The surface that this nanobody covers is a patch of β-strands bordered by loops. The strands offer aromatic and aliphatic side chains, the loops add prolines and several acidic residues, and the C-terminal tail completes the site. The target is immunity protein 51 of a polymorphic toxin system from Micromonosporaceae.

Target sequence: MDHDLHTSRFSLQHRWGGGEDAFSIDQLTDLLDELDADDPEHPDVWISDNEVGYSVLAFAGSRGLVVLEDHEEVRGPRHMTGYSMAMMRNLFEMVMQGRVSEVESLPWLPGYGS

Starting nanobody: EVQLVESGGGVVQPGGSLRLSCAASGFTVSMSIMYWYRQAAGIERELIARIINERYIFYVDSVKGRFTISRDNSENTMYLQMNSLRAEDTGLYYCAKRPFRPGVEPILIWGQGTLVTVSS

In silico complex, binder last:
């Protein structure tokens, strides 16, 4: 019997550690509010789609940086800038709703941004 | 297979300089979030620098202005230039890579470390 946990397709990673299953869009506001604090040592929070195998990261700071990472590293990271808190929430909600094709069709640029 | 190999550590007098190297294989340094950590005697390992990209580089306050992280894509190598070294910089220096995220908490991939000793 496989002992791996398969109870949640979506998971959230908090800025100062600690993960949790993502089961409600109500969790996203508190997660993203963590980005308001000034702590450059811990720059980001993220959501993962563990079935498809990708994550979307949101970074603190005025650049509005979001990054898409494929878990298998077949393609490199991709980024967008200029994301407001509301746009980050909408993006994380889109991931959580399993809207993979819509997420992938956004105008991502290669890399983590320069 | 992902590997990280640190080099360039040694013994240096206060005020001196060293350049550490982190040679990478199995992945592309310029497309990865990478870190320098150090561990001094009696202290937990601490993050000292992180590079996401050229515009998103973090240094802890104790090394700002003295240490510079950089990457050379042609050599697939990350560097840490350490200037104005102090006795408190003595320790084992590690580079690390953040793996892409399969789930909740990533486990960093570490090199073996290189020893820096700053003594008068």
């Amino acid at each position: 019997m496989d002992h791996d946990l398969h109870t949640s397709r979506f998971s959230l990673q908090h800025r100062w550690g600690g993960g949790e299953d993502a089961f409600s869009i109500d969790q996203l506001t508190d997660l993203l509010d963590e980005l308001d604090a000034d702590d450059p040592e811990h720059p980001d929070v993220w959501i993962s789609d563990n079935e498809v195998g990708y994550s979307v990261l949101a970074f603190a700071g005025s650049r509005g940086l979001v990054v898409l990472e494929d878990h298998e590293e077949v393609r490199g990271p991709r980024h967008m800038t200029g994301y407001s808190m509301a746009m980050m929430r909408n993006l994380f909600e889109m991931v959580m709703q399993g809207r993979v094709s819509e997420v992938e069709s956004l105008p991502w640029l290669p890399g983590y941004g320069s | 297979e992902v590997q990280l190999v640190e080099s360039g550590g040694g013994v240096v007098q206060p005020g001196g300089s060293l350049r550490l190297s982190c040679a990478a294989s199995g992945f592309t340094v310029s497309m990865s979030i990478m870190y320098w950590y150090r561990q001094a005697a009696g202290i937990e390992r601490e993050l000292i620098a992180r590079i996401i990209n050229e515009r998103y580089i973090f240094y802890v306050d104790s090394v700002k202005g003295r240490f510079t992280i950089s990457r050379d894509n042609s050599e697939n190598t990350m560097y840490l230039q350490m200037n104005s070294l102090r006795a408190e910089d003595t320790g084992l220096y590690y580079c690390a890579k953040r793996p892409f995220r399969p789930g909740v908490e990533p486990i960093l991939i570490w090199g073996q470390g290189t020893l820096v000793t700053v003594s008068s």

Every structure and outcome here is a computed prediction, plausible but unmeasured. Numbering is sequential along each chain and follows no antibody scheme. Target residues are labelled as such, and all others belong to the binder. Each step edits the best design so far and is ranked against it.

## Step 1: R55D

Arg55 in CDR2 hydrogen-bonds to the backbone of target Ser114 and lies near target Arg63. With R55D, the design ranks higher, and the edit is kept. Asp55 also hydrogen-bonds to target Ser114, so the gain probably comes from removing the repulsion between two arginines.

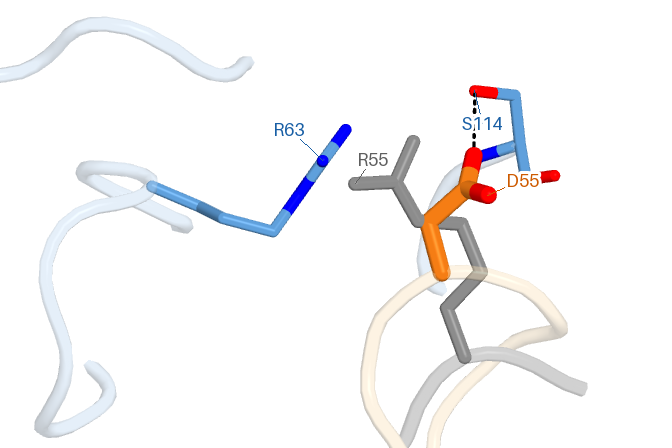
R55D beside target Arg63 and Ser114, with the old side chain in gray, the new one in orange and target residues in blue. Each close-up shows one of several predicted models, with close polar atoms joined by dashes; some don't hold up in repeat predictions, and the text doesn't count them.

## Step 2: N53F

N53F replaces a CDR2 asparagine that lies along the target's tail and hydrogen-bonds to the backbone of target Tyr112. The design ranks lower. Phe53 touches target Arg63, Tyr112 and Gly113 but cannot make that bond, and its rigid ring may fit this edge poorly.

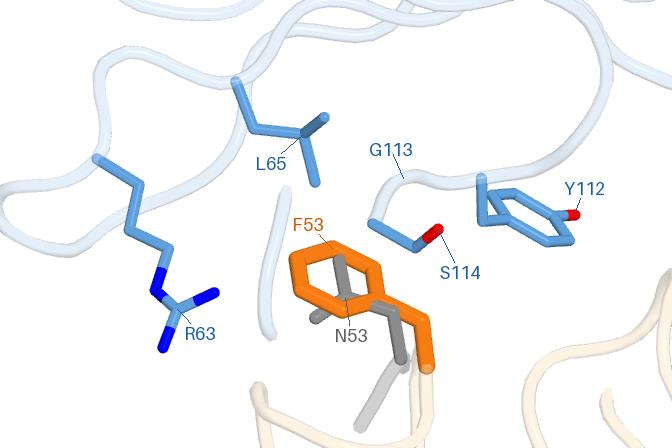
N53F with target Arg63, Tyr112, Gly113 and Ser114.

## Step 3: M31W/S32E/F58W

In CDR1, Met31 touches target Pro77 and Gly111, and Ser32 grazes target Tyr112; in CDR2, Phe58 rests on target Pro40. M31W/S32E/F58W leaves the rank about the same and is not kept. Trp31 meets target Gly76 and Pro77, Trp58 stays on target Pro40, and Glu32 approaches the like charge of target Glu73. Gains and losses may cancel.

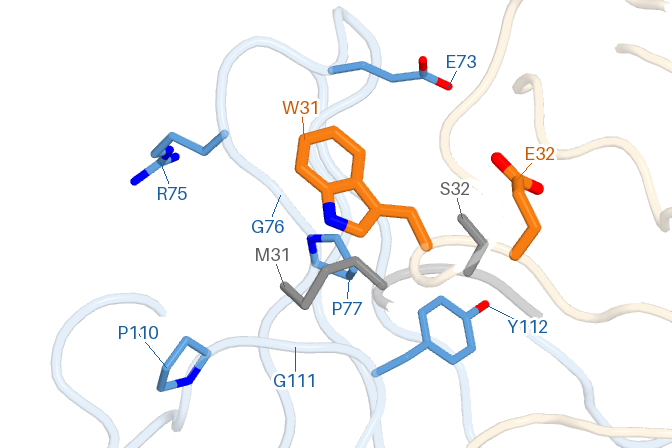
M31W/S32E with target Glu73, Gly76, Pro77 and Tyr112.

## Step 4: I52W/P102N/E105S

Ile52 in CDR2 nestles against target Pro43, Phe59 and Tyr112. In CDR3, Pro102 touches target Trp46, Ser55 and His71, and Glu105 touches target Gly17. After I52W/P102N/E105S, the design ranks far lower. Trp52 loses target Tyr112, Asn102 keeps only target His71, and Ser105 has no lasting partner. Poorer packing is the likely cause, though no single edit can be blamed.

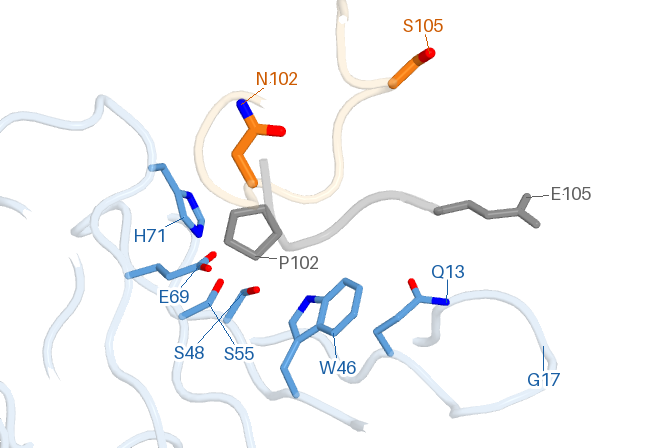
P102N/E105S with target Gly17, Trp46, Ser55 and His71.

## Step 5: F58T

F58T exchanges the ring resting on target Pro40 for a small polar side chain, and the result ranks lower. Thr58 still reaches that proline but presumably covers it less well than a flat aromatic face does.

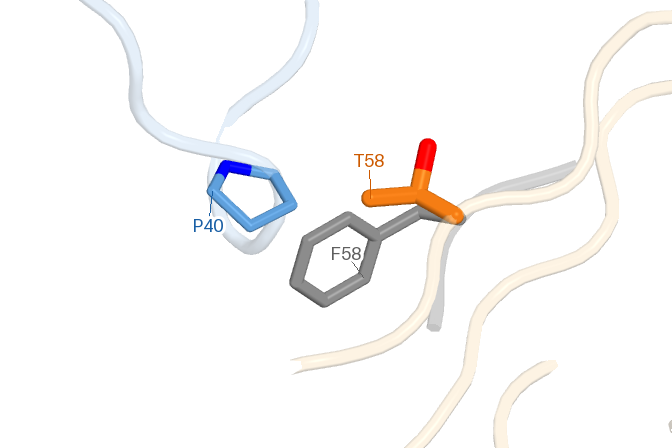
F58T with target Pro40.

## Step 6: F100Y

Phe100 in CDR3 lies against target Glu69 and Glu73. Adding a hydroxyl through F100Y makes little difference to the rank, so phenylalanine stays. Tyr100 holds the same partners and also reaches target Pro77, which suggests that the hydroxyl fits but adds little.

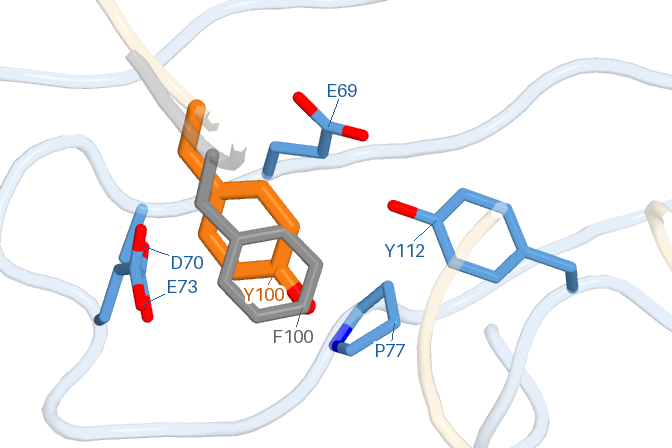
F100Y with target Glu69, Glu73 and Pro77.

## Step 7: P102G

P102G removes the CDR3 proline ring that touches target Trp46, Ser55 and His71. This design ranks higher and becomes the best design so far. The Gly102 backbone hydrogen-bonds to target His71, and Lys97 regains a salt bridge with target Glu73. Unlike proline, glycine is flexible and has a backbone NH, which may let the loop settle more favorably.

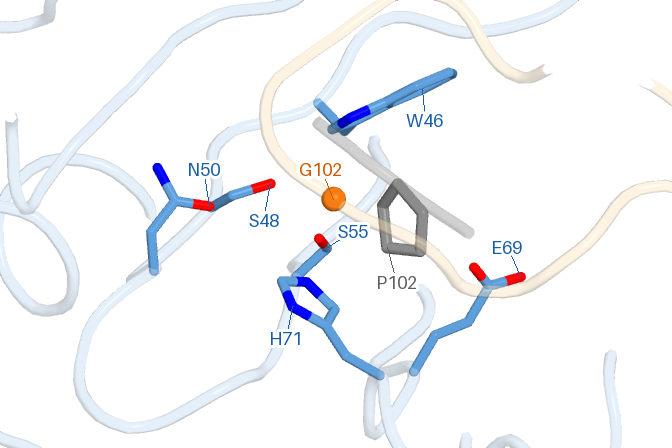
P102G with target Trp46, Ser55 and His71.

## Step 8: F58Y

Phe58 now touches target Glu41 as well as Pro40, and F58Y gives its ring a hydroxyl. The variant ranks lower. Tyr58 keeps only target Pro40, and the bond from Gly102 to target His71 disappears. A polar tip may shift the binder enough to disturb CDR3.

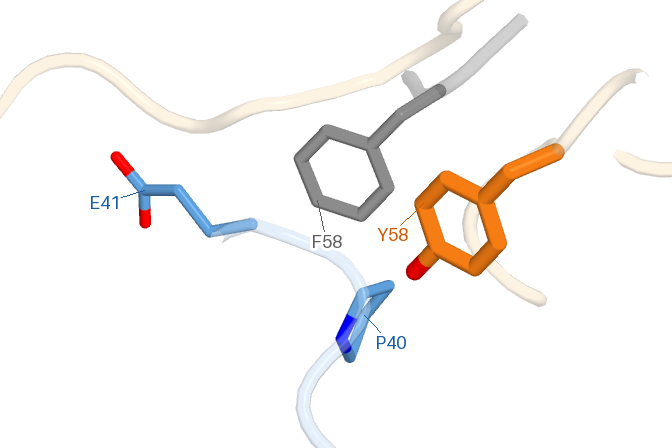
F58Y with target Pro40 and Glu41.

## Step 9: F58T with Gly102 present

F58T is applied again, this time removing a ring that touches target Pro40 and Glu41. It ranks far lower. Thr58 retains target Pro40 and nearby residues gain contacts, but Met31, Ile52 and Tyr56 lose target Pro77, Tyr112 and Phe59, respectively. The ring seems to help position the whole binder.

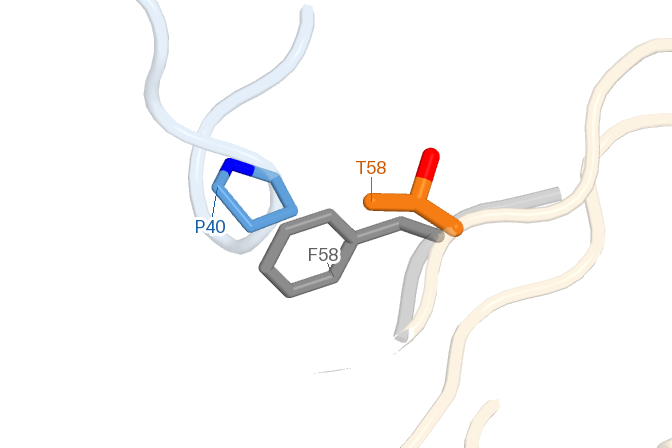
F58T with target Pro40, the old binder superimposed on the new pose.

## Step 10: G103A/V104K/I107E

G103A/V104K/I107E alters a loosely engaged stretch of CDR3. Gly103 brushes target Trp46 and its surroundings, Val104 grazes target Gln13, and Ile107 has no consistent partner. The design ranks higher, and all three edits are carried forward.

Ala103 only skims target His71, and the other new residues make no lasting contact with the target. Arg101, however, gains a salt bridge with target Asp44, contact with target Trp46 and a backbone hydrogen bond to target Ser55. The benefit is probably indirect, through loop shape, and cannot be assigned to one edit.

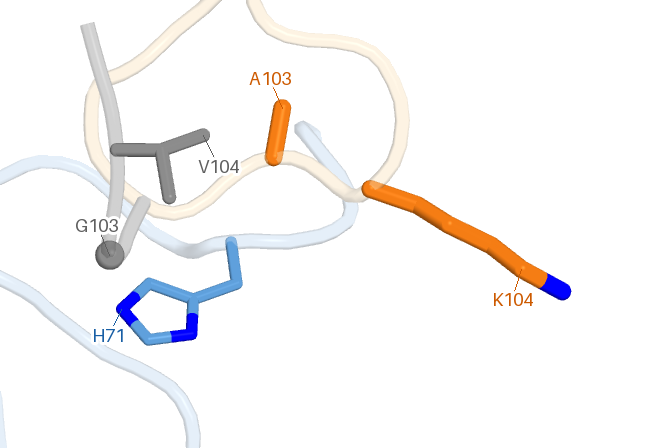
G103A/V104K with target His71, the old binder superimposed on the new pose.

## Step 11: D55A/P99S/P106T

Asp55 now forms a salt bridge with target Arg63 and touches target Ser114. In CDR3, Pro99 grazes target Glu73, while Pro106 has no regular partner. D55A/P99S/P106T ranks far lower. Ser99 hydrogen-bonds to target Glu73 and Thr106 meets target Trp46, but Ala55 loses the bridge and Phe100 leaves target Glu73, Gly76 and Pro77. Removing two prolines may reshape CDR3, although the edits' effects cannot be separated.

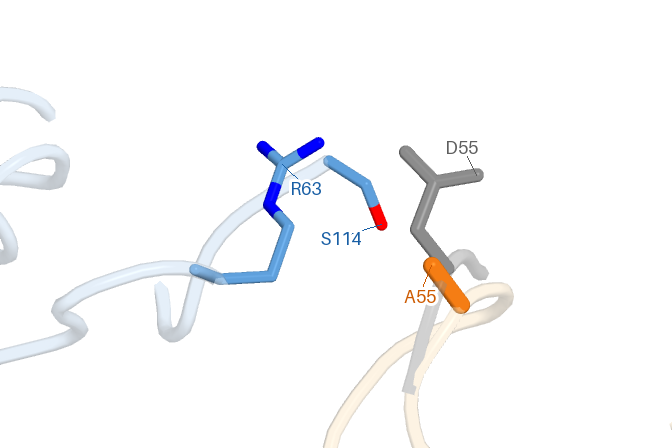
D55A with target Arg63 and Ser114.

## Step 12: D55G

D55G alone deletes the side chain that pairs with target Arg63. The rank is essentially unchanged, and Asp55 is retained. Gly55 only brushes target Arg63 and Ser114, so the salt bridge appears dispensable. This supports the idea that R55D helps mainly by removing the arginine.

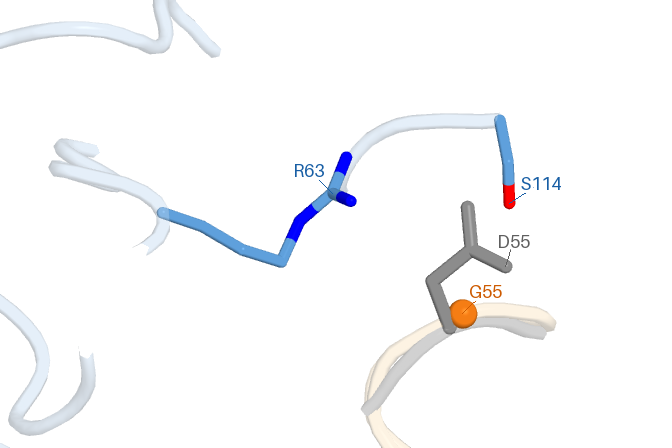
D55G with target Arg63 and Ser114.

## Step 13: F100L

Phe100 now spans target Glu69, Glu73, Gly76 and Pro77, and its backbone hydrogen-bonds to target Glu73. With F100L, the design ranks lower. Leu100 touches the glutamates but loses the rest, including the bond, probably because it lacks the ring's breadth and reach.

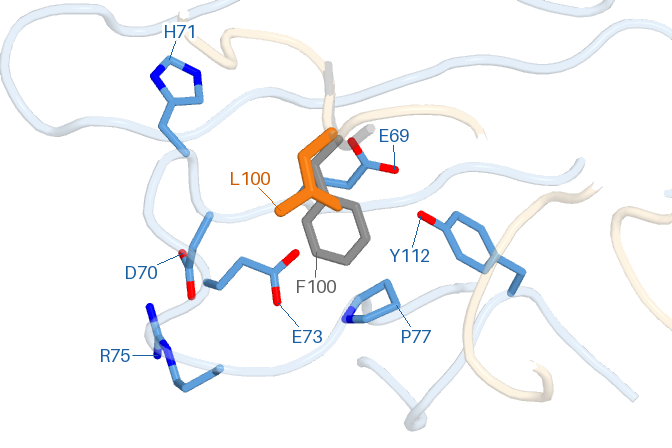
F100L with target Glu69, Glu73 and Pro77.

## Step 14: Y56F

Tyr56 in CDR2 sits against target Phe59 and Leu65 and hydrogen-bonds to the backbone of target Ala60. Y56F ranks about level and is not adopted. Phe56 loses the bond, keeps the hydrophobic partners and adds target Arg63, suggesting that the ring matters more than the hydroxyl.

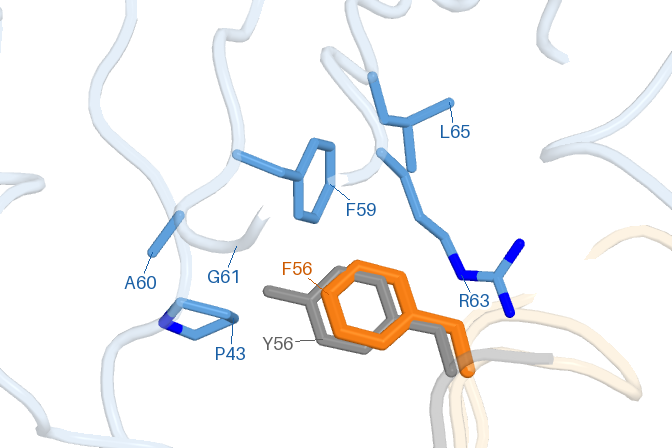
Y56F with target Phe59, Ala60, Arg63 and Leu65.

## Step 15: N53L

N53L replaces the asparagine bonded to the backbone of target Tyr112 with a nonpolar residue of similar size. The rank hardly moves, and Asn53 stays. Leu53 touches target Tyr112 and Gly113 without that bond, so the earlier penalty for phenylalanine more likely reflects bulk or shape.

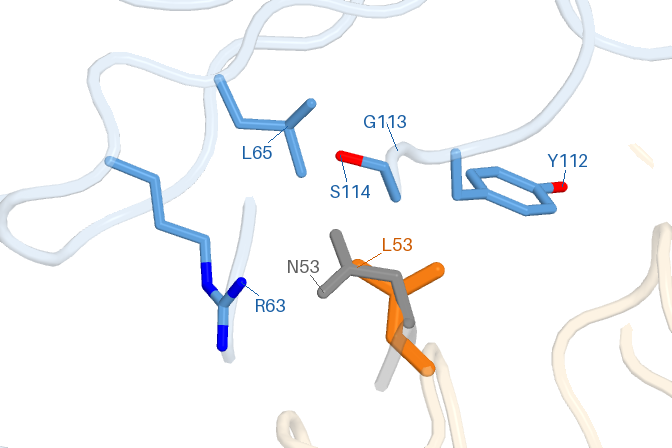
N53L with target Tyr112, Gly113 and Ser114.

## Step 16: R50L/R101I/G102L

Arg50 in CDR2 hydrogen-bonds to the backbone of target Pro40 and touches target Pro43. Arg101 pairs with target Asp44 and lies across target Trp46 and Leu57, while Gly102 now makes only glancing contacts. R50L/R101I/G102L ranks far lower.

Leu50 moves to target Glu41 and Ile101 to target His71, while Leu102 takes over target Trp46 and Leu57. The lost arginine interactions, a loop rearranged around Leu102, or both could be responsible.

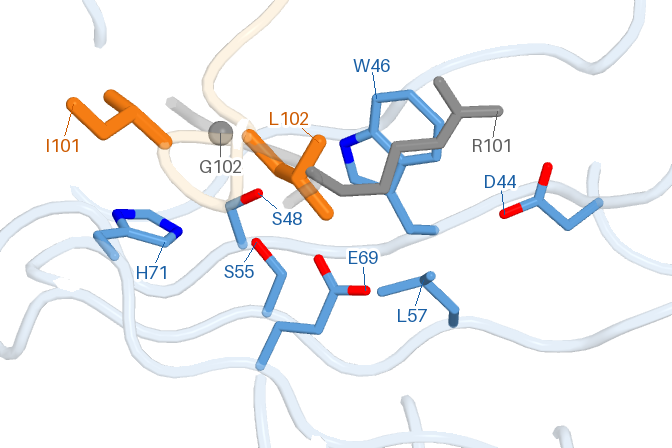
R101I/G102L with target Asp44, Trp46, Leu57 and His71.

## Step 17: S32A/D55E/F100L

Ser32 grazes target Tyr112, Asp55 pairs with target Arg63, and Phe100 reaches from target Glu69 to Pro77. The combination S32A/D55E/F100L ranks lower. Ala32 remains peripheral, Glu55 contacts target Arg63 without a salt bridge, and Leu100 keeps only target Glu69. Since F100L ranks lower alone, it may be enough to explain the result.

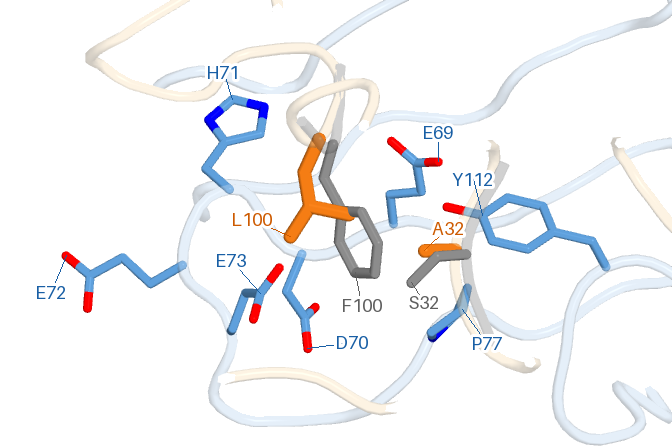
S32A/F100L with target Glu69, Glu73, Pro77 and Tyr112.

## Step 18: S32A

On its own, S32A removes the hydroxyl from a CDR1 residue in faint contact with target Tyr112. The design ranks much as before, and the edit is dropped. Ala32 makes the same faint contact, so it probably contributes little to the previous outcome.

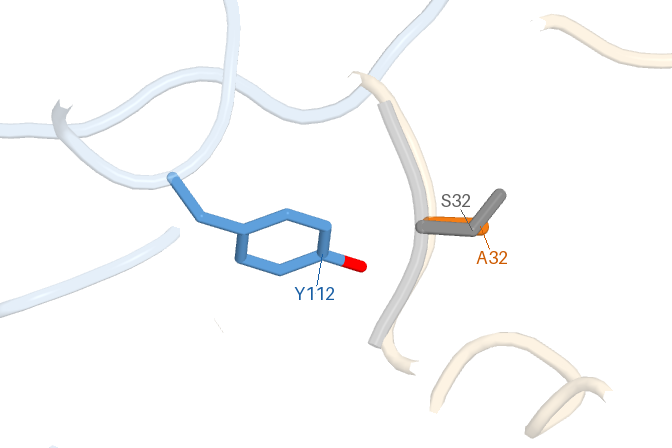
S32A with target Tyr112.

## Step 19: R50L/F100D/R101N

R50L/F100D/R101N replaces the arginine bonded to target Pro40, the ring between target Glu69 and Pro77, and the arginine paired with target Asp44. The rank is about the same, and the best design so far stands.

Leu50 touches target Glu41, Asp100 meets target Pro77 near the like charge of target Glu73, and Asn101 touches target His71 and Glu73. Tyr56 picks up target Pro40 and Pro43, but the contacts do not explain why so much change is tolerated. Neither arginine can therefore be called essential.

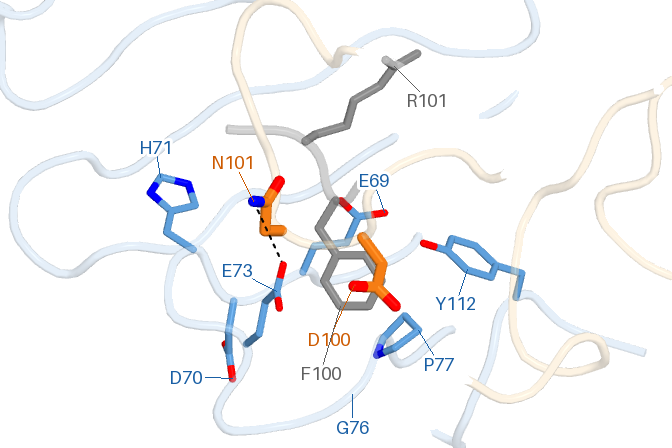
F100D/R101N with target His71, Glu73 and Pro77.

## The resulting design

The best design overall carries R55D/P102G/G103A/V104K/I107E, from steps 1, 7 and 10. It ranks far higher than the starting nanobody, and its interface is predicted with confidence.

Final sequence: EVQLVESGGGVVQPGGSLRLSCAASGFTVSMSIMYWYRQAAGIERELIARIINEDYIFYVDSVKGRFTISRDNSENTMYLQMNSLRAEDTGLYYCAKRPFRGAKEPELIWGQGTLVTVSS

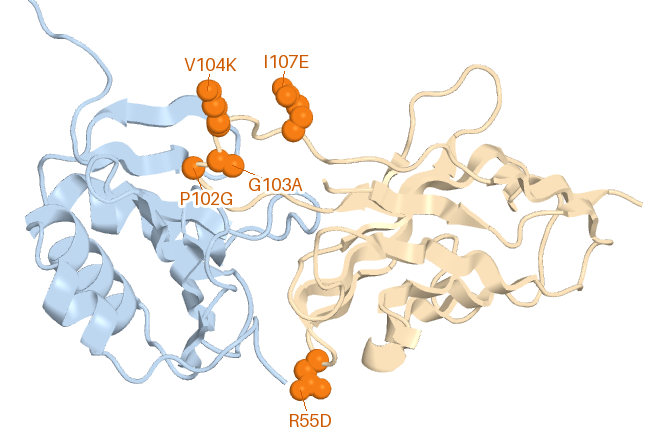
The final complex, with the target in pale blue, the binder in pale orange and side chains that differ from the start as orange spheres.

## What the predictions favor

CDR2 and CDR3 carry most of the modelled interface, helped by CDR1. Ile33, Ile52 and Tyr56 form a hydrophobic cluster around target Phe59, and Met31 covers target Pro77 and Pro110. In CDR2, the predictions favor phenylalanine at 58, against target Pro40, over threonine or tyrosine. Position 56 accepts tyrosine or phenylalanine, and 53 accepts a medium-sized asparagine or leucine. Position 55, beside target Arg63, does about equally well with aspartate or glycine.

In CDR3, Lys97, Arg98 and Arg101 complement target Glu73 and Asp44, although none is edited in isolation. Single edits favor an aromatic ring at 100 and glycine at 102. Ala103, Lys104 and Glu107 help as a group, apparently by shaping the loop.

The predictions argue against arginine at 55, phenylalanine at 53, a small or hydroxyl-bearing side chain at 58 and leucine at 100. With less certainty, because the edits come in groups, they also discourage tryptophan at 52, larger side chains at 102 and the loss of Pro99 and Pro106.